Student: The binder covers a surface of strands and loops on a cupin domain-containing protein from unclassified Arenimonas.

The target sequence is: MSRLRRLDYASTPHEPYEVAPEKMRAGSPKQILSNHFSNAAGNFHSGFWEAEPGIWQVNYTEFEYCEILQGVIVMTEDGGEAQTVRAGDRFTLEPGYRGTWEVREYARKVYVIYEP

The starting minibinder is: LKVRRIELKKPPASGELVYQATKGGKILLIFRAELDGKVAYVVKALDFEDIDRKSKYYVVERENLSEEEFEEVIREVLKQ

The predicted pose of the binder on its target:
């Protein structure tokens, strides 16, 4: 069995869901989670996430690498300045990151999550 | 099937991953483990849609679960 796992969007199952009402601030709650891989220890995950335009609260409790594949997201950390990310932008979120995400154009990202 | 919320920070050390699903904005993993000398199934749910994005844990106190019962456990967790 190969230990190489290609992160391929088309072959990864897509699971629609909606952001919880108490988290929503405006726009569409519709999102899709497409988890590609979770390790046996259950603390490492990779996949795709995508959302329709909308604004919601975020509160991260794990490390997450993100690469934006499509769209425009304005990220405003509590107490900080708004930052805009677009296709090709890459970043890491650390546990304790709290703020607001505004998707201005339908967005899709790759994620890698590590839970220490 | 009886699914109960429990407080954990990570899967039990004895846990073996036996099932996984992605549904309802959650990554769901089921571990077969030994708790207090007895077999139990621990469910880890990493929730993308909740206001606090943090894994939550549940337990099913059974010695064995079938594949159909794994899906039933997933359905019960999603009702939480």
């Amino acid at each position: 069995m190969s230990r190489l796992r290609r992160l391929d969007y088309a072959s990864t199952p897509h699971e629609p869901y909606e952001v919880a009402p108490e988290k929503m601030r405006a726009g569409s709650p519709k999102q899709i989670l497409s988890n590609h891989f979770s390790n046996a220890a259950g603390n490492f995950h990779s996949g795709f996430w995508e959302a329709e335009p909308g604004i919601w609260q975020v509160n991260y409790t794990e490390f997450e690498y993100c690469e934006i594949l499509q769209g425009v997201i304005v990220m405003t950390e509590d107490g900080g300045e708004a930052q805009t990310v677009r296709a090709g932008d890459r970043f890491t979120l650390e546990p304790g990151y709290r703020g607001t995400w505004e998707v201005r154009e339908y967005a899709r990202k790759v994620y890698v999550i590590y839970e220490p | 099937l009886k699914v109960r919320r429990i407080e954990l920070k990570k899967p039990p050390a004895s846990g073996e991953l036996v099932y996984q699903a992605t549904k309802g904005g959650k990554i769901l993993l089921i571990f077969r483990a030994e708790l207090d000398g007895k077999v139990a199934y621990v469910v880890k749910a990493l929730d993308f849609e909740d206001i606090d994005r943090k894994s939550k844990y549940y337990v099913v106190e059974r010695e064995n679960l079938s594949e159909e019962e794994f899906e039933e456990v997933i359905r019960e967790v999603l009702k939480q």

What is that surface like?

Tutor: It mixes nonpolar and aromatic side chains, including Leu33, Trp49, Tyr111 and Ile113, with acidic ones such as Glu62, Glu64 and Glu115. The binder meets it with strands and a loop spanning its own residues 48 to 54. All structures and outcomes here are computed rather than measured, with each mutation's effect inferred from a model of the complex.

Student: What does Leu29Tyr/Leu46Val/Ser55Ile do to the binder?

Tutor: It ranks far worse than the start. Originally, Leu29 rests against the target's Ser38 and Gly42, Leu46 against its Ile113, and Ser55 hydrogen-bonds to its Glu115. Isoleucine cannot make that bond, but the mutant has no reliably predicted placement, so the cause stays uncertain.

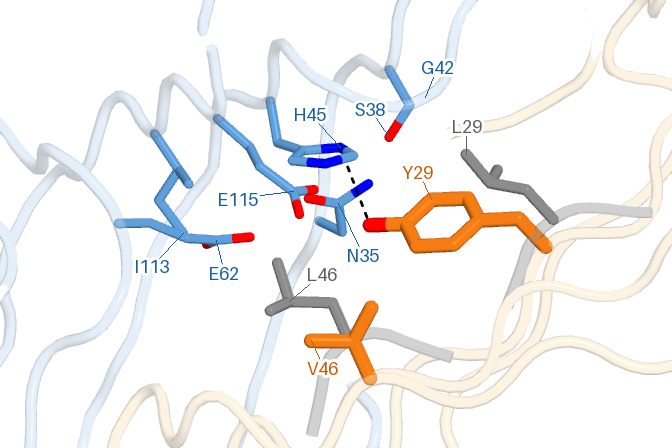
Leu29Tyr and Leu46Val near the target's Ser38, Gly42 and Ile113, with old side chains gray, new ones orange and target residues blue. Here and below, any dashes link polar atoms that lie close in one sampled model; the text goes by what most predictions agree on, which may be fewer bonds.

Student: What about Phe70Lys, in the binder's helix?

Tutor: That is predicted to be helpful, and the design becomes the current lead. Neither side chain touches the target consistently, so contacts don't explain the gain.

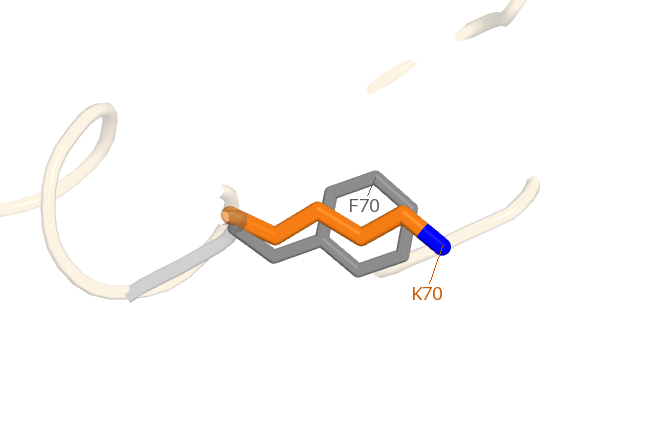
Phe70Lys, with no target residue close enough to be drawn.

Student: And adding Pro11Val/Glu49Ser/Ile51Pro in the loops?

Tutor: The design ranks better and takes over as the current lead. Position 11 only grazes the target's Ala41 either way. Ser49 gives up glutamate's contacts with target Val19, Ala20 and Lys23, including a salt bridge, and lies against Tyr17. Pro51 trades target Gln57 for Lys23 while keeping a backbone hydrogen bond with Asn59. Proline may steady the loop, though no single mutation can take the credit.

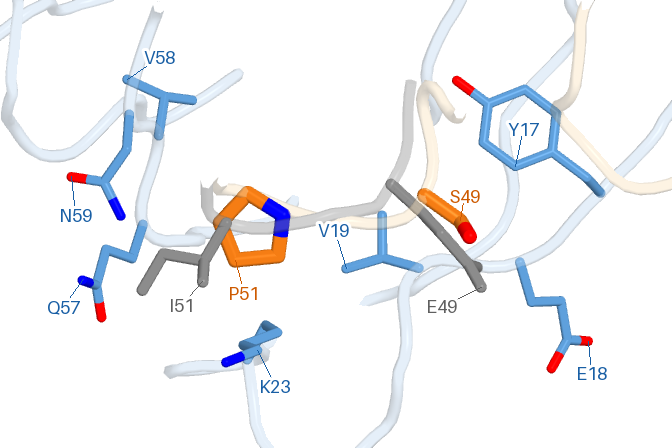
Glu49Ser and Ile51Pro beside the target's Tyr17, Val19, Lys23, Gln57 and Asn59.

Student: How does Thr22Val fare on the first strand?

Tutor: It is predicted to be harmless, with no gain, so the current lead stays. Valine is about threonine's size and keeps the contacts with target Glu15 and Leu33, dropping Asn35. The hydroxyl appears dispensable.

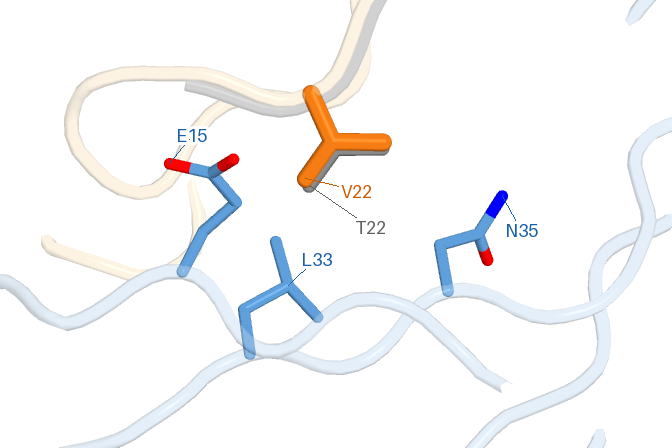
Thr22Val with the target's Glu15, Leu33 and Asn35.

Student: What happens with Gly25Gln/Pro51Ala/Arg53His?

Tutor: This ranks far worse than the current lead. Gln25 gains a hydrogen bond to target Gln31, but Ala51 loses proline's contact with target Lys23. His53 replaces arginine's salt bridges to target Glu62 and Glu64 with a hydrogen bond to Glu62, and the binder's Leu46 leaves target Ile113. Histidine is mostly uncharged, so it may suit this acidic patch less well.

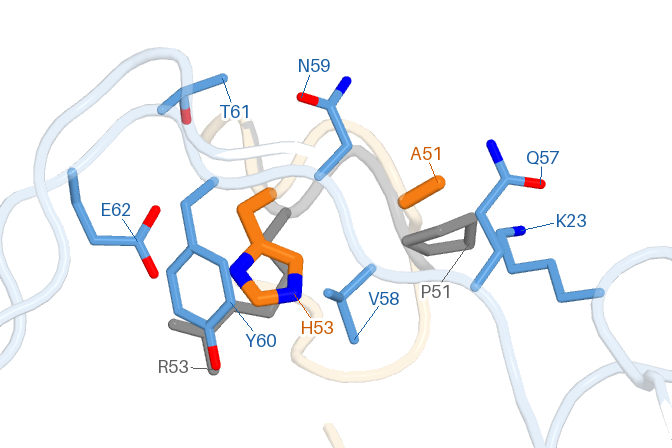
Arg53His and Pro51Ala near the target's Lys23, Asn59, Tyr60 and Glu62.

Student: And Pro51Val/Arg53Gly/Lys54Glu, all in one loop?

Tutor: The combination is predicted to be harmful. Val51 loses the backbone bond with target Asn59, as well as the Lys23 contact. Gly53 has no side chain to reach the target's Tyr60 or glutamates. Glu54 engages target Thr61 more closely than lysine does, but brings negative charge to an already acidic region, which may add to the cost.

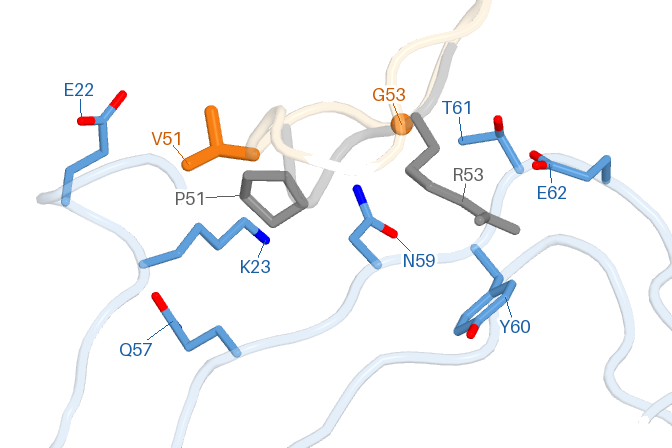
Arg53Gly and Pro51Val beside the target's Lys23, Asn59, Tyr60, Thr61 and Glu62.

Student: Where does Ala13Pro/Lys26Arg land?

Tutor: About level with the current lead, which stays. Loop position 13 has no stable target contact, and strand position 26 just brushes target Leu33 with either basic residue. A salt bridge appears between binder Asp50 and target Lys23 without lifting the rank.

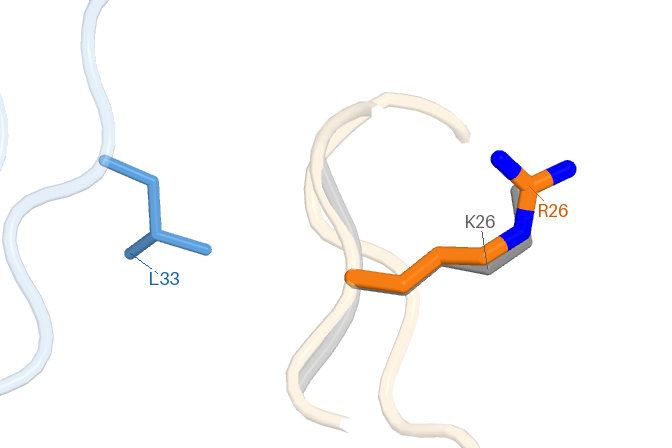
Lys26Arg next to the target's Leu33.

Student: What does Phe48Leu do by itself?

Tutor: It ranks worse. The binder's phenylalanine nestles among target Tyr17, Leu33, Tyr111 and Ile113, whereas leucine reaches only Leu33. Both are hydrophobic, so the broad aromatic ring probably matters for filling this site.

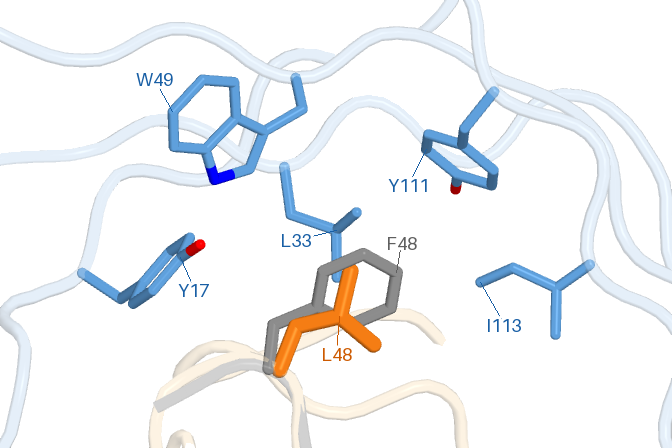
Phe48Leu among the target's Tyr17, Leu33, Trp49, Tyr111 and Ile113.

Student: How about Leu46Gln/Arg53Glu?

Tutor: The pair is predicted to be harmful. Gln46 exchanges nonpolar contact with target Ile113 for a hydrogen bond to Glu62. Glu53 holds none of arginine's contacts, plausibly because the target's Glu62 and Glu64 repel it. Either mutation could contribute.

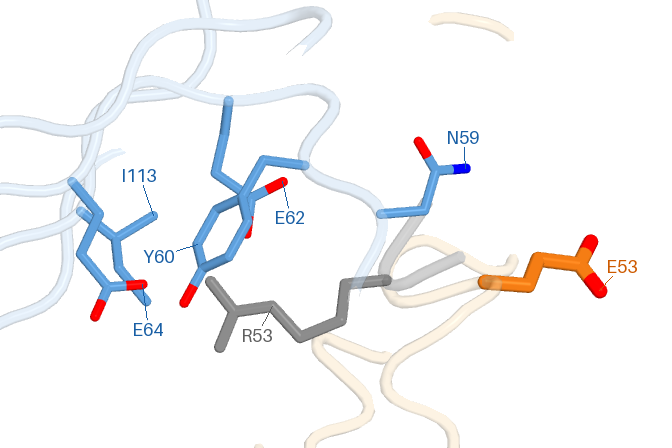
Arg53Glu near the target's Tyr60, Glu62 and Glu64.

Student: What comes of Phe31Ile/Phe48Tyr/Ser49Asp?

Tutor: A design that ranks far worse. On the second strand, Ile31 loses the ring's contact with target Ala41. Tyr48 hydrogen-bonds to target Glu64 and Lys109 and touches Trp49, but leaves Tyr17 and Tyr111. Asp49 adds a hydrogen bond to target Ala20 and a salt bridge to Lys23. The new polar bonds may not repay the lost packing, since polar groups must shed water to form them.

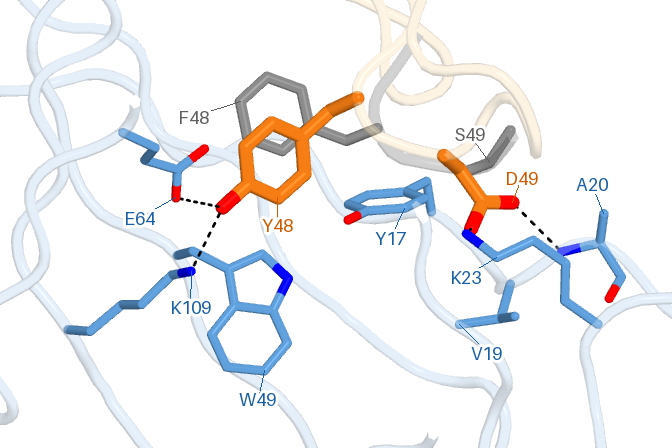
Phe48Tyr and Ser49Asp with the target's Tyr17, Ala20, Lys23, Trp49, Glu64 and Lys109.

Student: And Arg53Gly alone?

Tutor: It ranks worse than the current lead. The salt bridges to target Glu62 and Glu64 disappear, along with the Tyr60 contact and the backbone bond to Thr61. The binder's neighboring Asp52 also loses its hydrogen bond to target Asn59. With this mutation isolated, we can infer that arginine contributes here, perhaps by both pairing charges and supporting the loop.

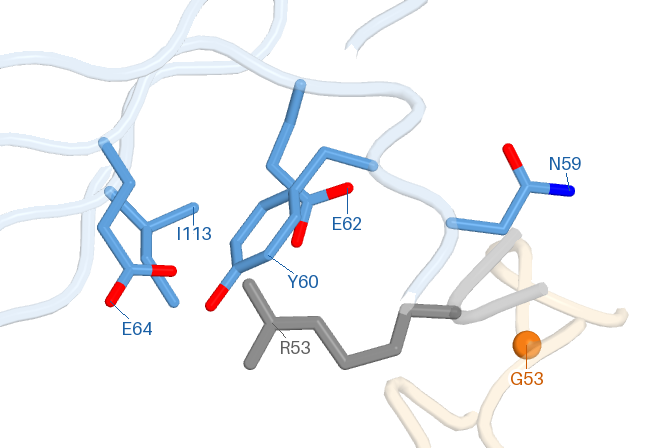
Arg53Gly beside the target's Asn59, Tyr60, Glu62 and Glu64.

Student: What is the prediction for Ile27Glu/Leu46Met/Arg53Leu?

Tutor: It is predicted to be very harmful. Glu27, on the second strand, hydrogen-bonds to target Asn35 and Ser38 but loses isoleucine's contact with His45. Met46 keeps target Ile113 and adds His45 and Glu115. Leu53 merely skims the stretch from target Asn59 to Glu62, suggesting that bulk cannot stand in for arginine's charge, although the other mutations may share the blame.

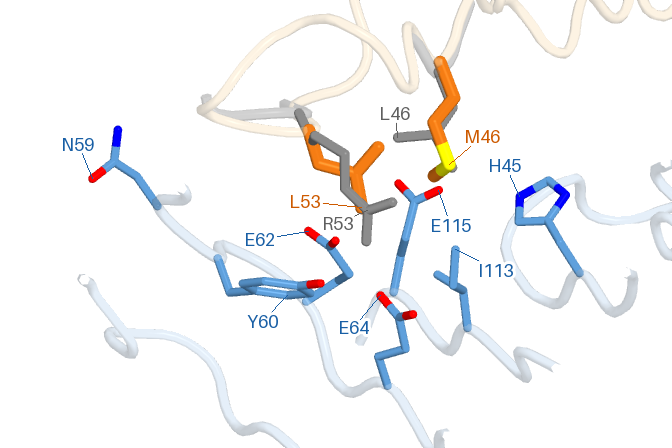
Arg53Leu and Leu46Met near the target's His45, Tyr60, Glu62, Ile113 and Glu115.

Student: And Phe31Leu/Pro51Asp/Asp52Tyr?

Tutor: That design ranks worse. Leu31, like isoleucine earlier, loses target Ala41. Asp51 retains backbone bonding to target Asn59 but no longer leans on Lys23. Tyr52 lies against target Asn59 and Thr61 in place of aspartate's hydrogen bond. Their separate effects are unresolved.

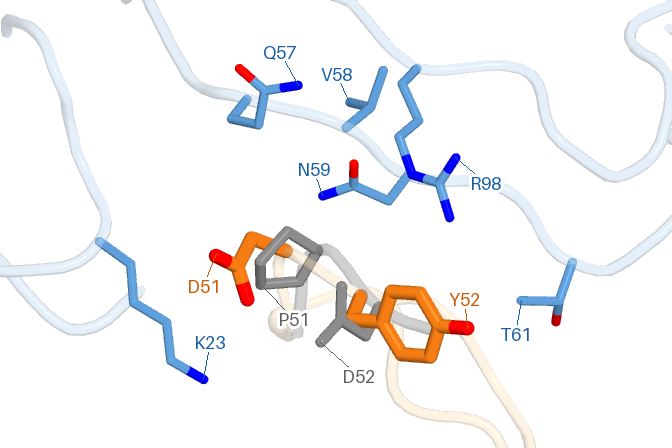
Pro51Asp and Asp52Tyr by the target's Lys23, Asn59 and Thr61.

Student: What about Thr22Val/Asp52Leu?

Tutor: Together they are predicted to be helpful, and this becomes the current lead. Val22 again touches target Glu15 and Leu33. Leu52 settles against target Gln57 and Val58, and bonds to Asn59 through its backbone. Binder Gly24 gains a hydrogen bond to target Glu15, and binder Asp50 pairs with target Lys23, while binder Lys44 and Arg53 lose their bonds to target Gly42 and Thr61, respectively. Since Thr22Val alone is neutral, leucine's nonpolar packing is the likelier source of the gain, though the mutations may cooperate.

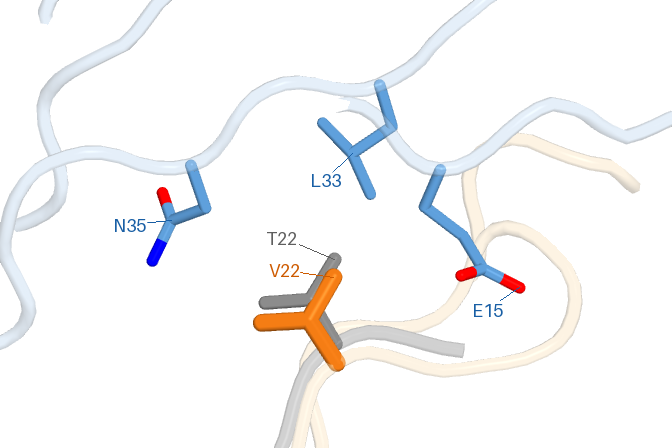
Thr22Val against the target's Glu15, Leu33 and Asn35.

Student: How does Ile27Lys/Pro51Glu compare with that?

Tutor: It ranks far worse. Lys27 keeps target Asn35 but loses His45. In the current lead, Pro51 sits against target Val19, Trp56 and Val58; glutamate leaves these for Gln57, although the backbone bond with Asn59 survives. Both mutations put charge where a nonpolar side chain was packing, a plausible reason for the drop.

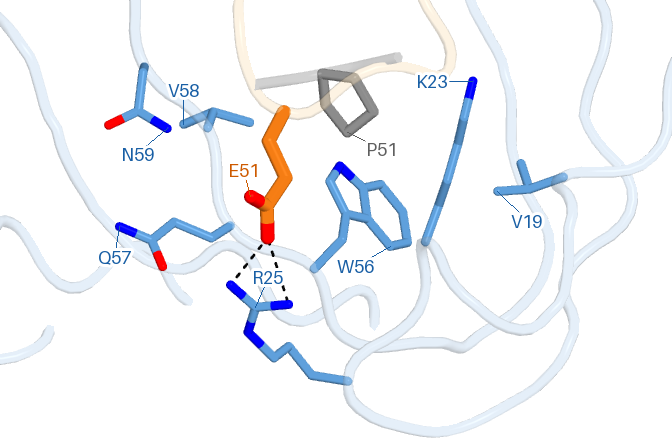
Pro51Glu among the target's Val19, Trp56, Gln57, Val58 and Asn59.

Student: What does Lys23Ala do on the binder's first strand?

Tutor: It is predicted to be harmless, but no improvement, and is not kept. Lysine and alanine both make only glancing contact with target Glu15, so there seems little to lose.

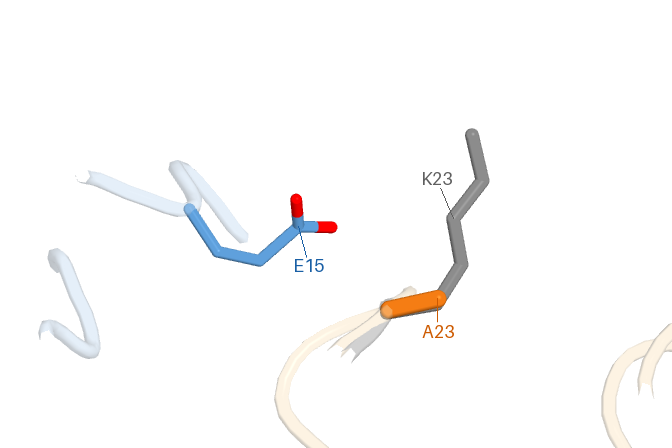
Lys23Ala near the target's Glu15.

Student: And Leu46Phe/Lys54Arg?

Tutor: The rank is essentially unchanged, so the current lead stands. Phe46 keeps target Ile113 and swaps His45 for Glu62 and Glu115. Arg54 preserves lysine's salt bridge to target Glu62, adds another to Glu64 and touches Tyr60. Each mutation conserves the side chain's character, and the extra contacts bring no evident benefit.

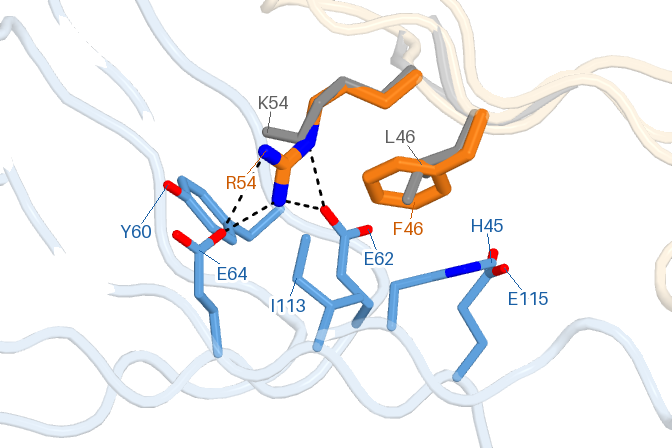
Leu46Phe and Lys54Arg with the target's His45, Tyr60, Glu62, Glu64, Ile113 and Glu115.

Student: How does Phe48Gln/Ser49Leu/Lys54Arg fare?

Tutor: Far worse than the current lead. Gln48 retains target Leu33 and Trp49 but loses Tyr17, Tyr111 and Ile113. Leu49 moves to target Trp49 and Trp56, giving up Tyr17 and a backbone bond with Ala20. Arg54 again pairs with target Glu62 and Glu64. As it is tolerated alongside Phe46, suspicion falls on positions 48 and 49, consistent with the cost of Phe48Leu.

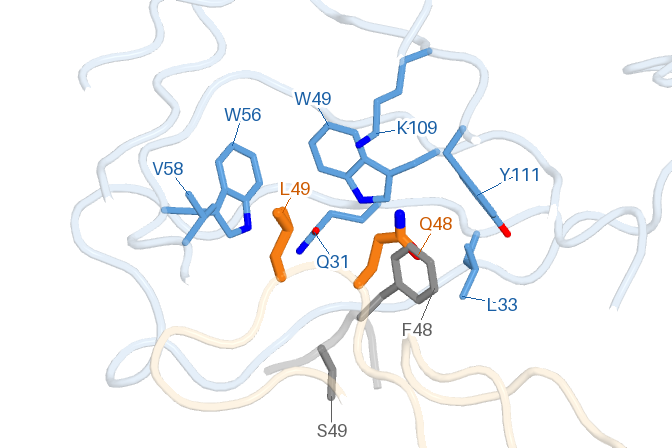
Phe48Gln and Ser49Leu among the target's Leu33, Trp49, Trp56 and Tyr111.

Student: Which design is best overall?

Tutor: The one carrying Pro11Val/Thr22Val/Glu49Ser/Ile51Pro/Asp52Leu/Phe70Lys. It ranks far better than the start and has a confidently predicted interface, although whether it really binds is unknown.

Its sequence is: LKVRRIELKKVPASGELVYQAVKGGKILLIFRAELDGKVAYVVKALDFSDPLRKSKYYVVERENLSEEEKEEVIREVLKQ

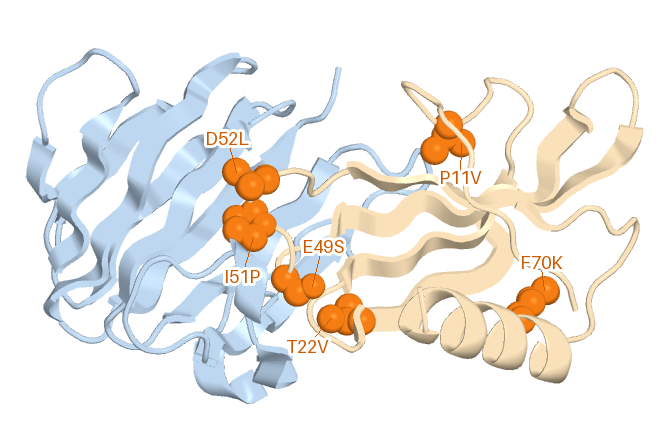
The final complex, with the target pale blue, the binder pale orange and side chains that differ from the start as orange spheres.

Student: So what does this target want from a binder?

Tutor: The predictions favor phenylalanine at binder position 48, filling the site formed by target Tyr17, Leu33, Trp49, Tyr111 and Ile113. Along the same loop, they favor a small Ser49 by target Tyr17, Pro51 against target Val19, Trp56 and Val58, and nonpolar Leu52 by target Gln57 and Val58, with backbone bonds to Ala20 and Asn59. Those preferences come from combined mutations, so they are less certain.

Near the target's Glu62, Glu64 and Glu115, they favor positive charge, supplied by binder Lys44, Arg53 and Lys54. Every design replacing Arg53 ranks worse, although in the final model it is Lys54 that pairs with Glu62. On the binder's strands, the best design keeps hydrophobic Ile27, Leu29, Phe31 and Leu46, plus Ser55 for its hydrogen bond to target Glu115.

The predictions argue against shrinking Phe48, removing or reversing the charge at binder position 53, and, more tentatively, putting charged residues at 27 or 51. Above all, they discourage trading snug nonpolar packing for extra polar bonds.